Redesigning an antibody Fv against a MerR-type domain from Aureispira

The target is an HTH merR-type domain-containing protein from Aureispira, possibly one domain of it: MSTLHQLAIGLSVSEKTLHAWNKSFKLTPTLNVEGHLVYTPSEKDLLLQIHHLIKERGFTIAGAKKELKKGPLDEKKKETIQKWREIQQFLVQLKDSID

The starting design is an antibody Fv, a heavy chain variable domain (VH) paired with a light chain variable domain (VL): VH: QVQLVQSGAEVKKPGSSVKVSCKASGGDSDTIDVSWVRQAPGQGLEWMGGIDTEDDDINYAQKFQGRVTITADESSAYMELSSLRSEDTAVYYCATPDPDSDLFNMAYWGQGTLVTVSS VL: DIQMTQSPSTLSASVGDRVTITCRASQNIDDSLAWYQQKPGKAPNLLIYKASNLQTGVPSRFSGSGSGTEFTLTISSLQPDDLATYYCQQQYHGLTFGQGTKVEVK

The two are predicted to dock like this:
């Protein structure tokens, strides 16, 4: 599970942005024993899709919600999201080695 | 309660650049999201681009890609348009959404800045 | 690249008339549409957001309807203060305005 802080760094967005996305997309990260918000793997996958739609494709939050309800992305979008997952996992591992 | 105040009118020659500023006041936030919209005389509204100052994320309308640069600092946003032509003569507006909304409603507008491009 | 087409471009109406302005999107934008009013020499004012929600302080004679690709702004009884140009704007992918509808008095 990844913390909100780690994902903000990995996605190059503010923590305020992730809190806004939690509210808008109905994500409910939970507190760990240290009091940090953590996301499940499925919530991380959704955040990567949200990031792609909003930051790379130029959708508004309203448009991104609609696009997510259309079901599976095409093969080019799936490849891009998979590349982002690989990059995000690398950045999280790097961040943990520094801390 | 947010007020947006823009810089004054400009007269420019073709081929030059103009930089218009937009200063926010009256809110309690130290960052603002800003969109830029222009209106040529007797014409409609045209979105040029916008900035999310929290993430420094900038989006440009395709028509202006390569000629427009949007920047921001703590309480101000700036729009620079280069390689000016007579067709760029317009009133340029900044606008910002209601900070309590995740919608891109342009709830607060600046007073507009007239840019005249003439030889 | 979502195109917004308004109709009519200009209309003439008398005080008290019901006025209807339409806006067509080139693709489905769900309810991600706003309406703005602009009086001569002034910045635009937001009237309607999310297709049908009235902005605070806007008179109740204004209403919006539609979803998908077809949208309507209605003024139930035109007042002198309503003489303006009206713009729709999609807020689904990028931000795109319609070309405007100018409302004039007969």

All structures and outcomes here are computed, not measured, and come from a model's judgement of the interface. Residues are numbered sequentially along each chain.

The modelled site was a strongly basic patch of helix and loop. On one side, the VH loops brought acidic residues to it: Asp52, Asp55 and Asp57 of CDR-H2 formed salt bridges with target Lys55, Glu54 lay over target Ser14 and Lys16, and Asp102 of CDR-H3 paired with target Lys65. On the other side, CDR-L3 of VL followed the target stretch from Arg57 to Thr60, largely through backbone hydrogen bonds, while VL Tyr92 reached target Phe59, Gly63, Lys66 and Glu67.

1. Under VL Q91Y, predicted affinity for the target held steady, and the starting design remained the best so far. Residue 91 lies in CDR-L3, where Gln91 made a hydrogen bond to target Thr60 through its backbone. Tyr91 kept that bond and added contact with target Ala62, while VL Asp30 and Asp31 now formed salt bridges with target Lys66. The key bond did not depend on the side chain, which probably explains why the exchange was tolerated; the extra contacts brought no predicted gain.

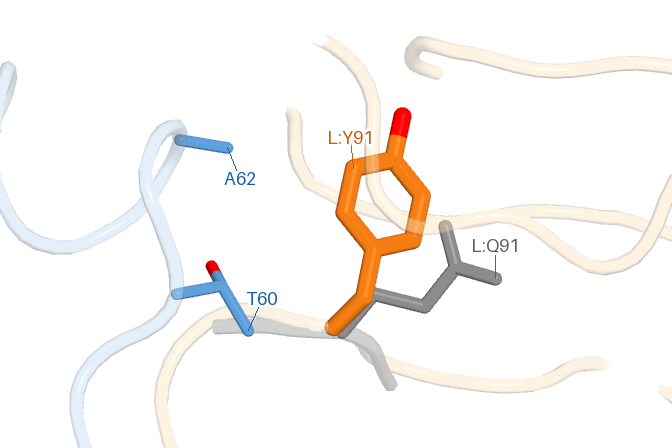
VL Q91Y in close-up, with the old side chain in gray, the new one in orange and target residues Thr60 and Ala62 in blue. These views use one predicted model apiece and draw its polar contacts as dashes; the description keeps to bonds found in a majority of the models.

2. The VH D55T + VH D102F variant, modelled in complex with the target, was seemingly a weaker binder, and the starting design was kept. Asp55 had touched target Val13, hydrogen-bonded to Ser14 and Thr17, and formed a salt bridge with Lys55; Asp102 had bonded to target Ser24 and Lys65. The model found no reliable placement for either replacement. Threonine and phenylalanine are both uncharged, so lost pairing with the lysines is a likely cause, though the two substitutions cannot be separated.

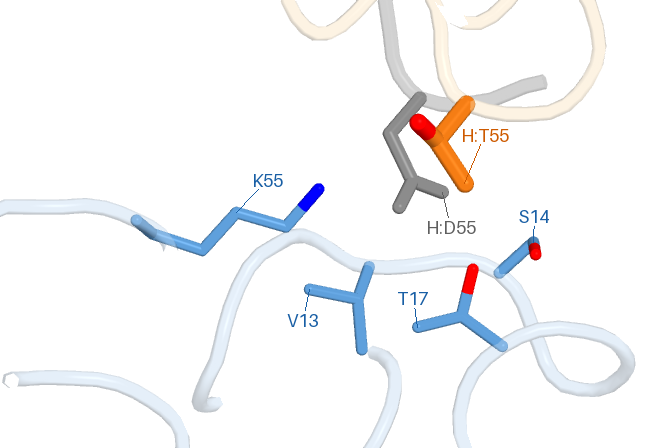
VH D55T, laid onto the earlier design's pose, near target residues Val13, Ser14, Thr17 and Lys55.

3. Checked in silico, VH E54K + VH D102I looked like a binder downgrade, and the starting design stayed in place. In CDR-H2, Glu54 had hydrogen-bonded to target Ser14 and rested against Lys16; in CDR-H3, Asp102 had held target Ser24 and Lys65. Again neither new side chain could be placed with confidence. Both substitutions removed a negative charge facing a lysine-rich surface, and one put a positive charge there instead, which probably hurt. Their separate shares are unknown.

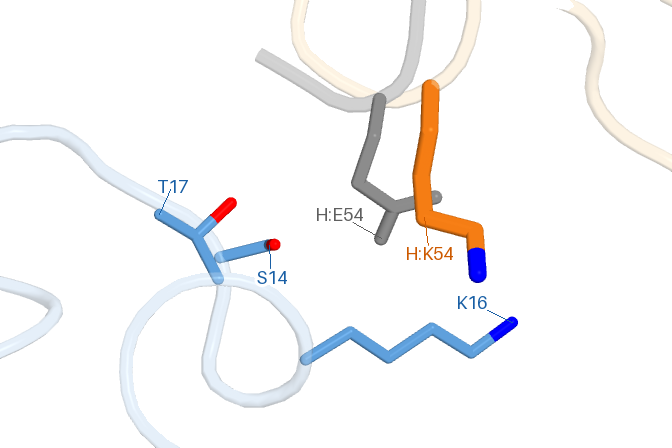
VH E54K, laid onto the earlier design's pose, near target residues Ser14, Lys16 and Thr17.

4. Under VL S32L, predicted affinity for the target went up, and this variant became the best design so far. Ser32, in CDR-L1, had only grazed target Ala62. Leu32 lay against both Ala62 and Lys66, and VL Asp30 and Asp31 formed salt bridges with Lys66. On the VH side, the model no longer showed Asp52 paired with Lys55 or Glu54 bonded to Ser14. A larger, nonpolar side chain covering Ala62 is the likeliest source of the gain.

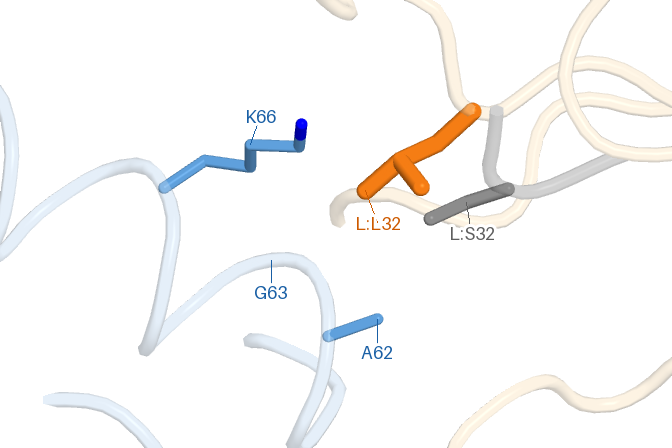
VL S32L in close-up, with target residues Ala62, Gly63 and Lys66.

5. The VL Y92L variant, modelled in complex with the target, was seemingly a weaker binder, so the S32L design was retained. In CDR-L3, Tyr92 had touched target Phe59, Gly63, Lys66 and Glu67, with hydrogen bonds to Thr60 and Glu67. Leu92 still met Phe59 and Gly63 and kept the backbone pairing with Thr60, but lost Lys66 and Glu67. Leucine's side chain cannot form hydrogen bonds, which may account for part of the drop.

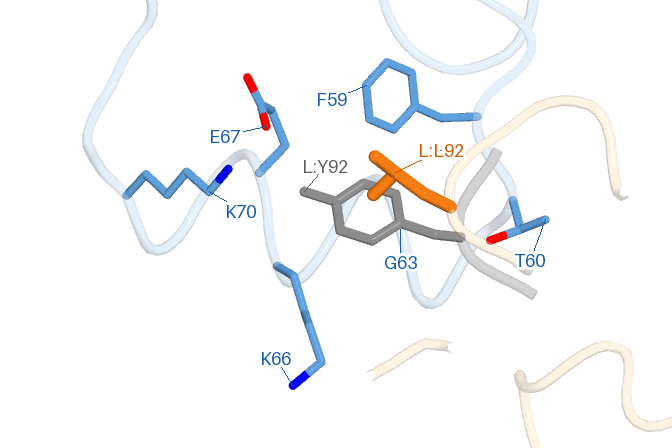
VL Y92L in close-up, with target residues Phe59, Thr60, Gly63, Lys66, Glu67 and Lys70.

6. Checked in silico, VH D55Y looked like a wash, and the S32L design remained the best so far. In that design's model, Asp55 of CDR-H2 lay against target Lys16 and Thr17, without the salt bridge seen at the start. Tyr55 stayed on Lys16 and exchanged Thr17 for Ala20. The large tyrosine could still cover this surface, which may be why giving up the acid cost little.

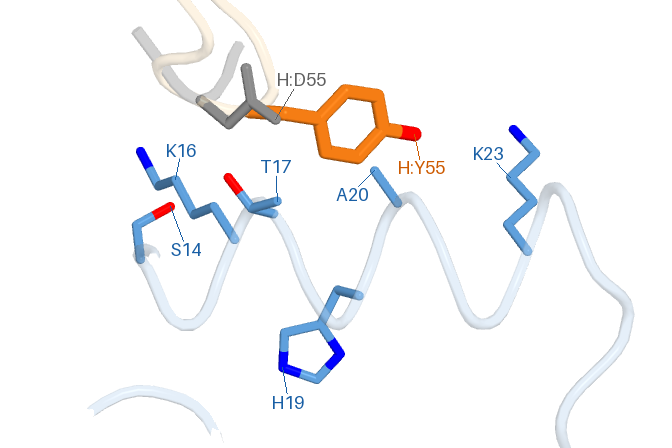
VH D55Y in close-up, with target residues Ser14, Lys16, Thr17, His19, Ala20 and Lys23.

7. Under VH D102S, predicted affinity for the target went down, and the substitution was not carried forward. Asp102, in CDR-H3, had formed a salt bridge with target Lys65 and lain against Ile61. Ser102 scarcely reached Lys65, and VL Lys50 now sat near target Lys66, two positive charges close together. Serine has no charge to offer a lysine, and because this substitution was made alone, the predicted loss can be assigned to it.

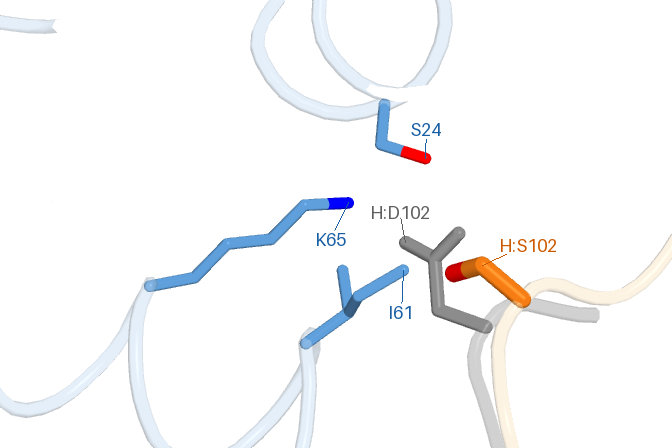
VH D102S in close-up, with target residues Ser24, Ile61 and Lys65.

8. The VL G94S variant, modelled in complex with the target, was seemingly a weaker binder, leaving the S32L design in place. Gly94, in CDR-L3, had paired backbone to backbone with target Gly58. Ser94 came near Gly58 without that hydrogen bond, VL Tyr92 lost its contact with target Glu67, and VL Leu95 moved against Thr60. The missing backbone bond is the most plausible cause.

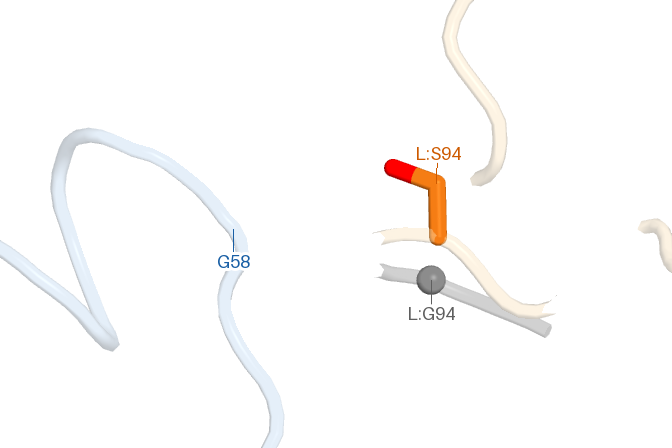
VL G94S in close-up, with target residue Gly58.

9. Checked in silico, VL H93R + VL G94L looked like a binder upgrade, and the pair was carried forward as the best design so far. His93 had hydrogen-bonded through its side chain to the backbone of target Arg57; Arg93 did the same and still lay against Arg57 and Phe59, despite the like charge of Arg57. Leu94 kept the backbone pairing with Gly58 that Ser94 had lost. Preserving both bonds may have made the change possible, but the contacts do not show where the gain arose or which substitution supplied it.

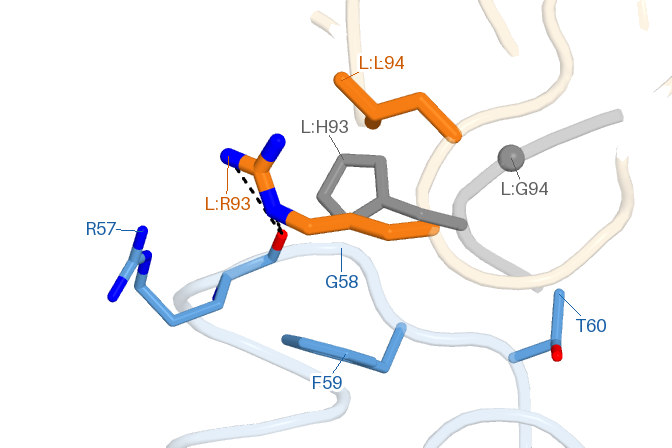
VL H93R + VL G94L in close-up, with target residues Arg57, Gly58, Phe59 and Thr60.

10. Under VL L32I + VL Q91I, predicted affinity for the target went down, and the previous best was kept. Ile32 touched target Ala62 and Lys66 just as Leu32 had, and Ile91 kept the backbone hydrogen bond to Thr60. The listed contacts therefore do not explain the loss, and neither substitution can be singled out.

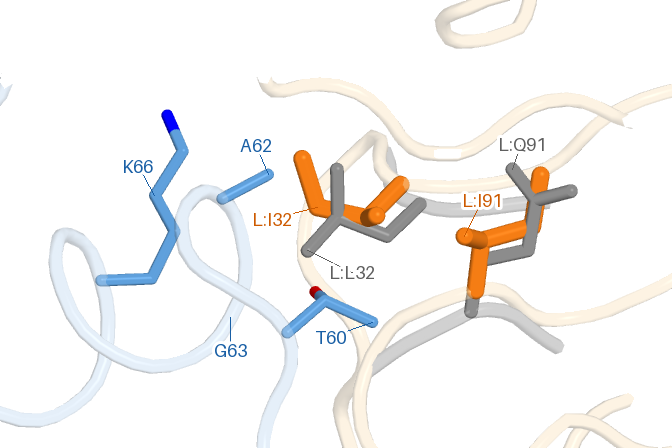
VL L32I + VL Q91I in close-up, with target residues Thr60, Ala62, Gly63 and Lys66.

11. The VH D57I + VL D30V variant, modelled in complex with the target, was seemingly no different as a binder, and the best design so far did not change. Two salt bridges vanished, VH Asp57 with target Lys55 and VL Asp30 with target Lys66. Ile57 turned to target Ile54, Val30 stayed against Lys66, and VH Glu54 gained a backbone hydrogen bond to Thr17. New nonpolar contact may have offset the lost charge pairs.

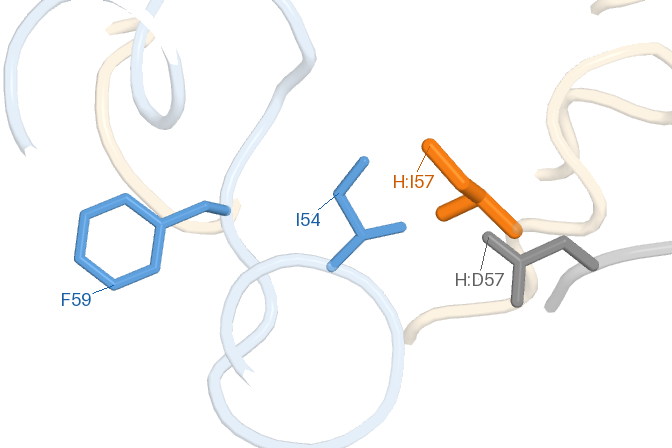
VH D57I, with the old binder laid onto the new pose, near target residues Ile54 and Phe59.

12. Checked in silico, VH T31Q + VL Y92L looked like a wash, and the best design so far was again retained. Thr31, in CDR-H1, had no steady contact, and Gln31 only brushed target Lys16. Leu92 once more kept Phe59, Gly63 and the backbone pairing with Thr60 while losing Lys66 and Glu67. The same leucine had looked harmful in design 5; whether the altered CDR-L3 or Gln31 softened its effect cannot be told.

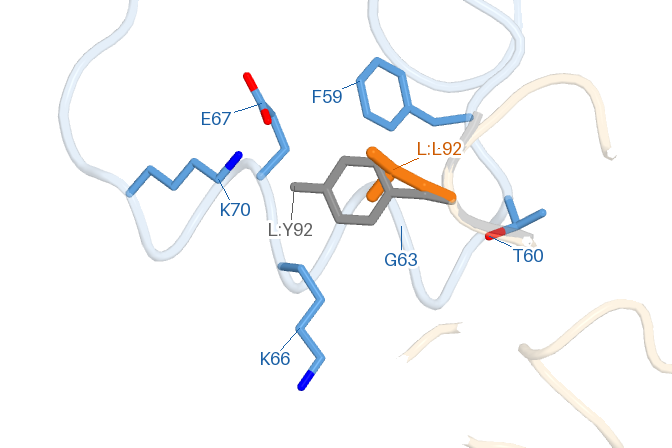
VL Y92L in close-up, from the variant that also carried VH T31Q, with target residues Phe59, Thr60, Gly63, Lys66, Glu67 and Lys70.

13. Under VL S52T + VL L95I, predicted affinity for the target went up, and the pair was carried into a new best design. Residue 52, in CDR-L2, had no steady target contact before or after. Leu95, in CDR-L3, had merely skimmed target Thr60, and Ile95 did not hold it either. The one listed gain was VL Leu94 settling against target Gly58. That is too little to explain the improvement, and the two substitutions remain unseparated.

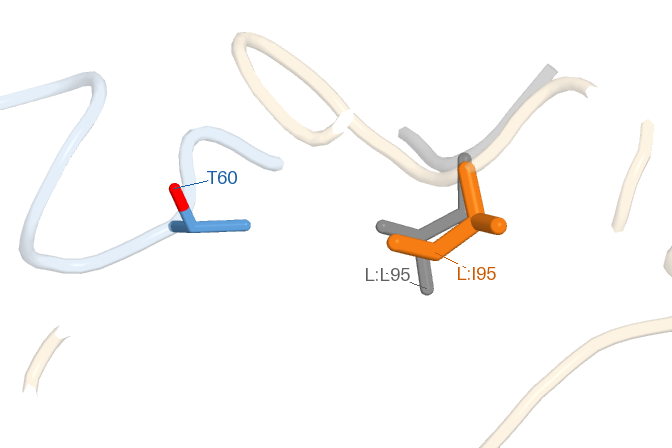
VL L95I in close-up, with target residue Thr60.

14. The VH D30T + VL Q91Y variant, modelled in complex with the target, was seemingly a weaker binder, and the design from the previous step was kept. Residue 30 of VH, in CDR-H1, made no steady contact as either aspartate or threonine, and Tyr91 preserved the backbone hydrogen bond to target Thr60. Elsewhere, VH Asp102 lost a backbone pairing with Ala62, and VL Arg93 lost contact with Arg57. Removing an acid that faces a basic target may have weakened the general attraction, but the pairing leaves this uncertain.

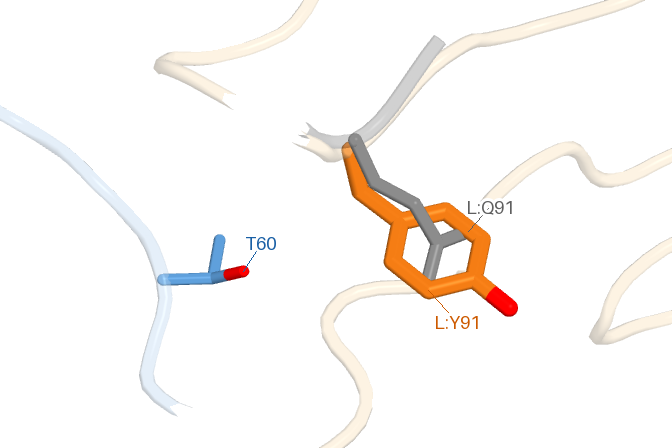
VL Q91Y in close-up, from the variant that also carried VH D30T, with target residue Thr60.

15. Checked in silico, VH D55A + VH L103D looked like a binder downgrade, and it was not adopted. Asp55 had again been modelled with hydrogen bonds to target Ser14 and Thr17 and a salt bridge with Lys55. Ala55 only skimmed its neighbours, and VH Asp52 and Glu54 lost their bonds to Lys55 and Ser14. Asp103 made no steady contact where Leu103 had brushed Ala62. Alanine is small and uncharged, so it could replace neither the acid nor the bulk of tyrosine, though Asp103 may share the blame.

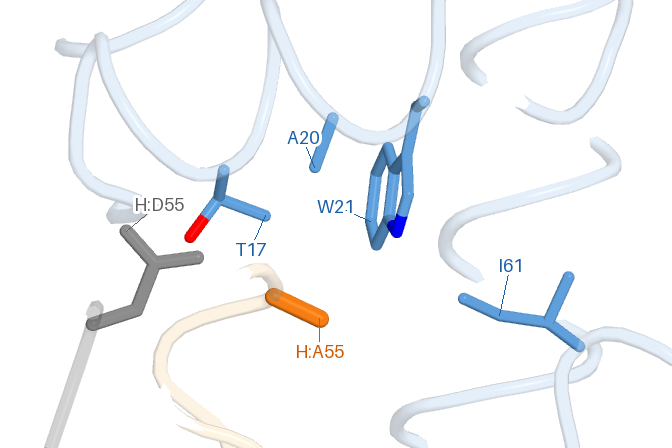
VH D55A, with the old binder laid onto the new pose, near target residues Thr17, Ala20, Trp21 and Ile61.

The overall best was design 13, which carried VL S32L, H93R, G94L, S52T and L95I. It was predicted to bind far better than the start, with moderate confidence in its modelled interface: VH: QVQLVQSGAEVKKPGSSVKVSCKASGGDSDTIDVSWVRQAPGQGLEWMGGIDTEDDDINYAQKFQGRVTITADESSAYMELSSLRSEDTAVYYCATPDPDSDLFNMAYWGQGTLVTVSS VL: DIQMTQSPSTLSASVGDRVTITCRASQNIDDLLAWYQQKPGKAPNLLIYKATNLQTGVPSRFSGSGSGTEFTLTISSLQPDDLATYYCQQQYRLITFGQGTKVEVK

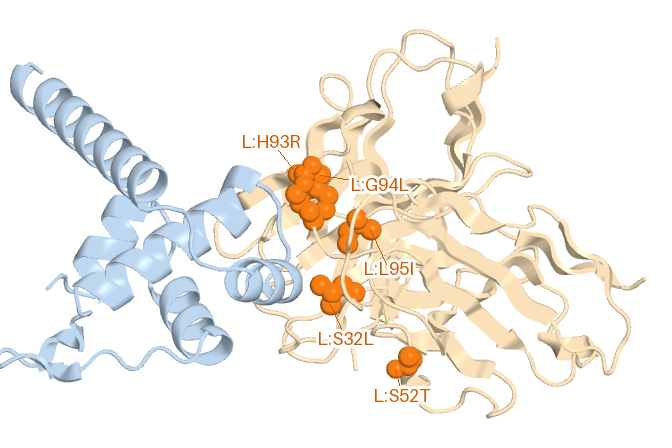
The whole final complex, with the target in pale blue, the binder in pale orange and the side chains that differ from the start as orange spheres.

What this target wants from a binder, as far as the predictions show, is acid on the VH side and a close backbone fit on the VL side. The clearest need is an aspartate at VH 102, facing target Lys65: serine alone was predicted to weaken binding, and phenylalanine and isoleucine fared badly in pairs. At VH 55 the predictions favor aspartate, or possibly a large tyrosine, over threonine or alanine, both tested only in company. Glutamate at VH 54 suits the ground near target Lys16, while lysine there, also tested in a pair, is best avoided. VH Asp52 appears to help hold target Lys55, but was never varied. VH Asp57 and VL Asp30 look less essential, since losing both together was predicted to cost little.

On VL, position 32 favors leucine over serine, to cover target Ala62 and Lys66; isoleucine remains doubtful. Position 91 works through its backbone, and tyrosine was neutral alone, though not in a later pair. Tyrosine is the safer choice at 92, since leucine was predicted to be harmful in one setting and neutral in another. At 93 and 94, arginine and leucine are favored as a pair, while serine at 94 is best avoided because it lost the bond to target Gly58. Threonine at 52 and isoleucine at 95 are likewise favored only together, for reasons the contacts leave open.

In general, the predictions advise against stripping acids from the VH loops or breaking the backbone bonds of CDR-L3. Added positive charge calls for caution on so basic a surface, although VL Arg93 shows that it is not always excluded.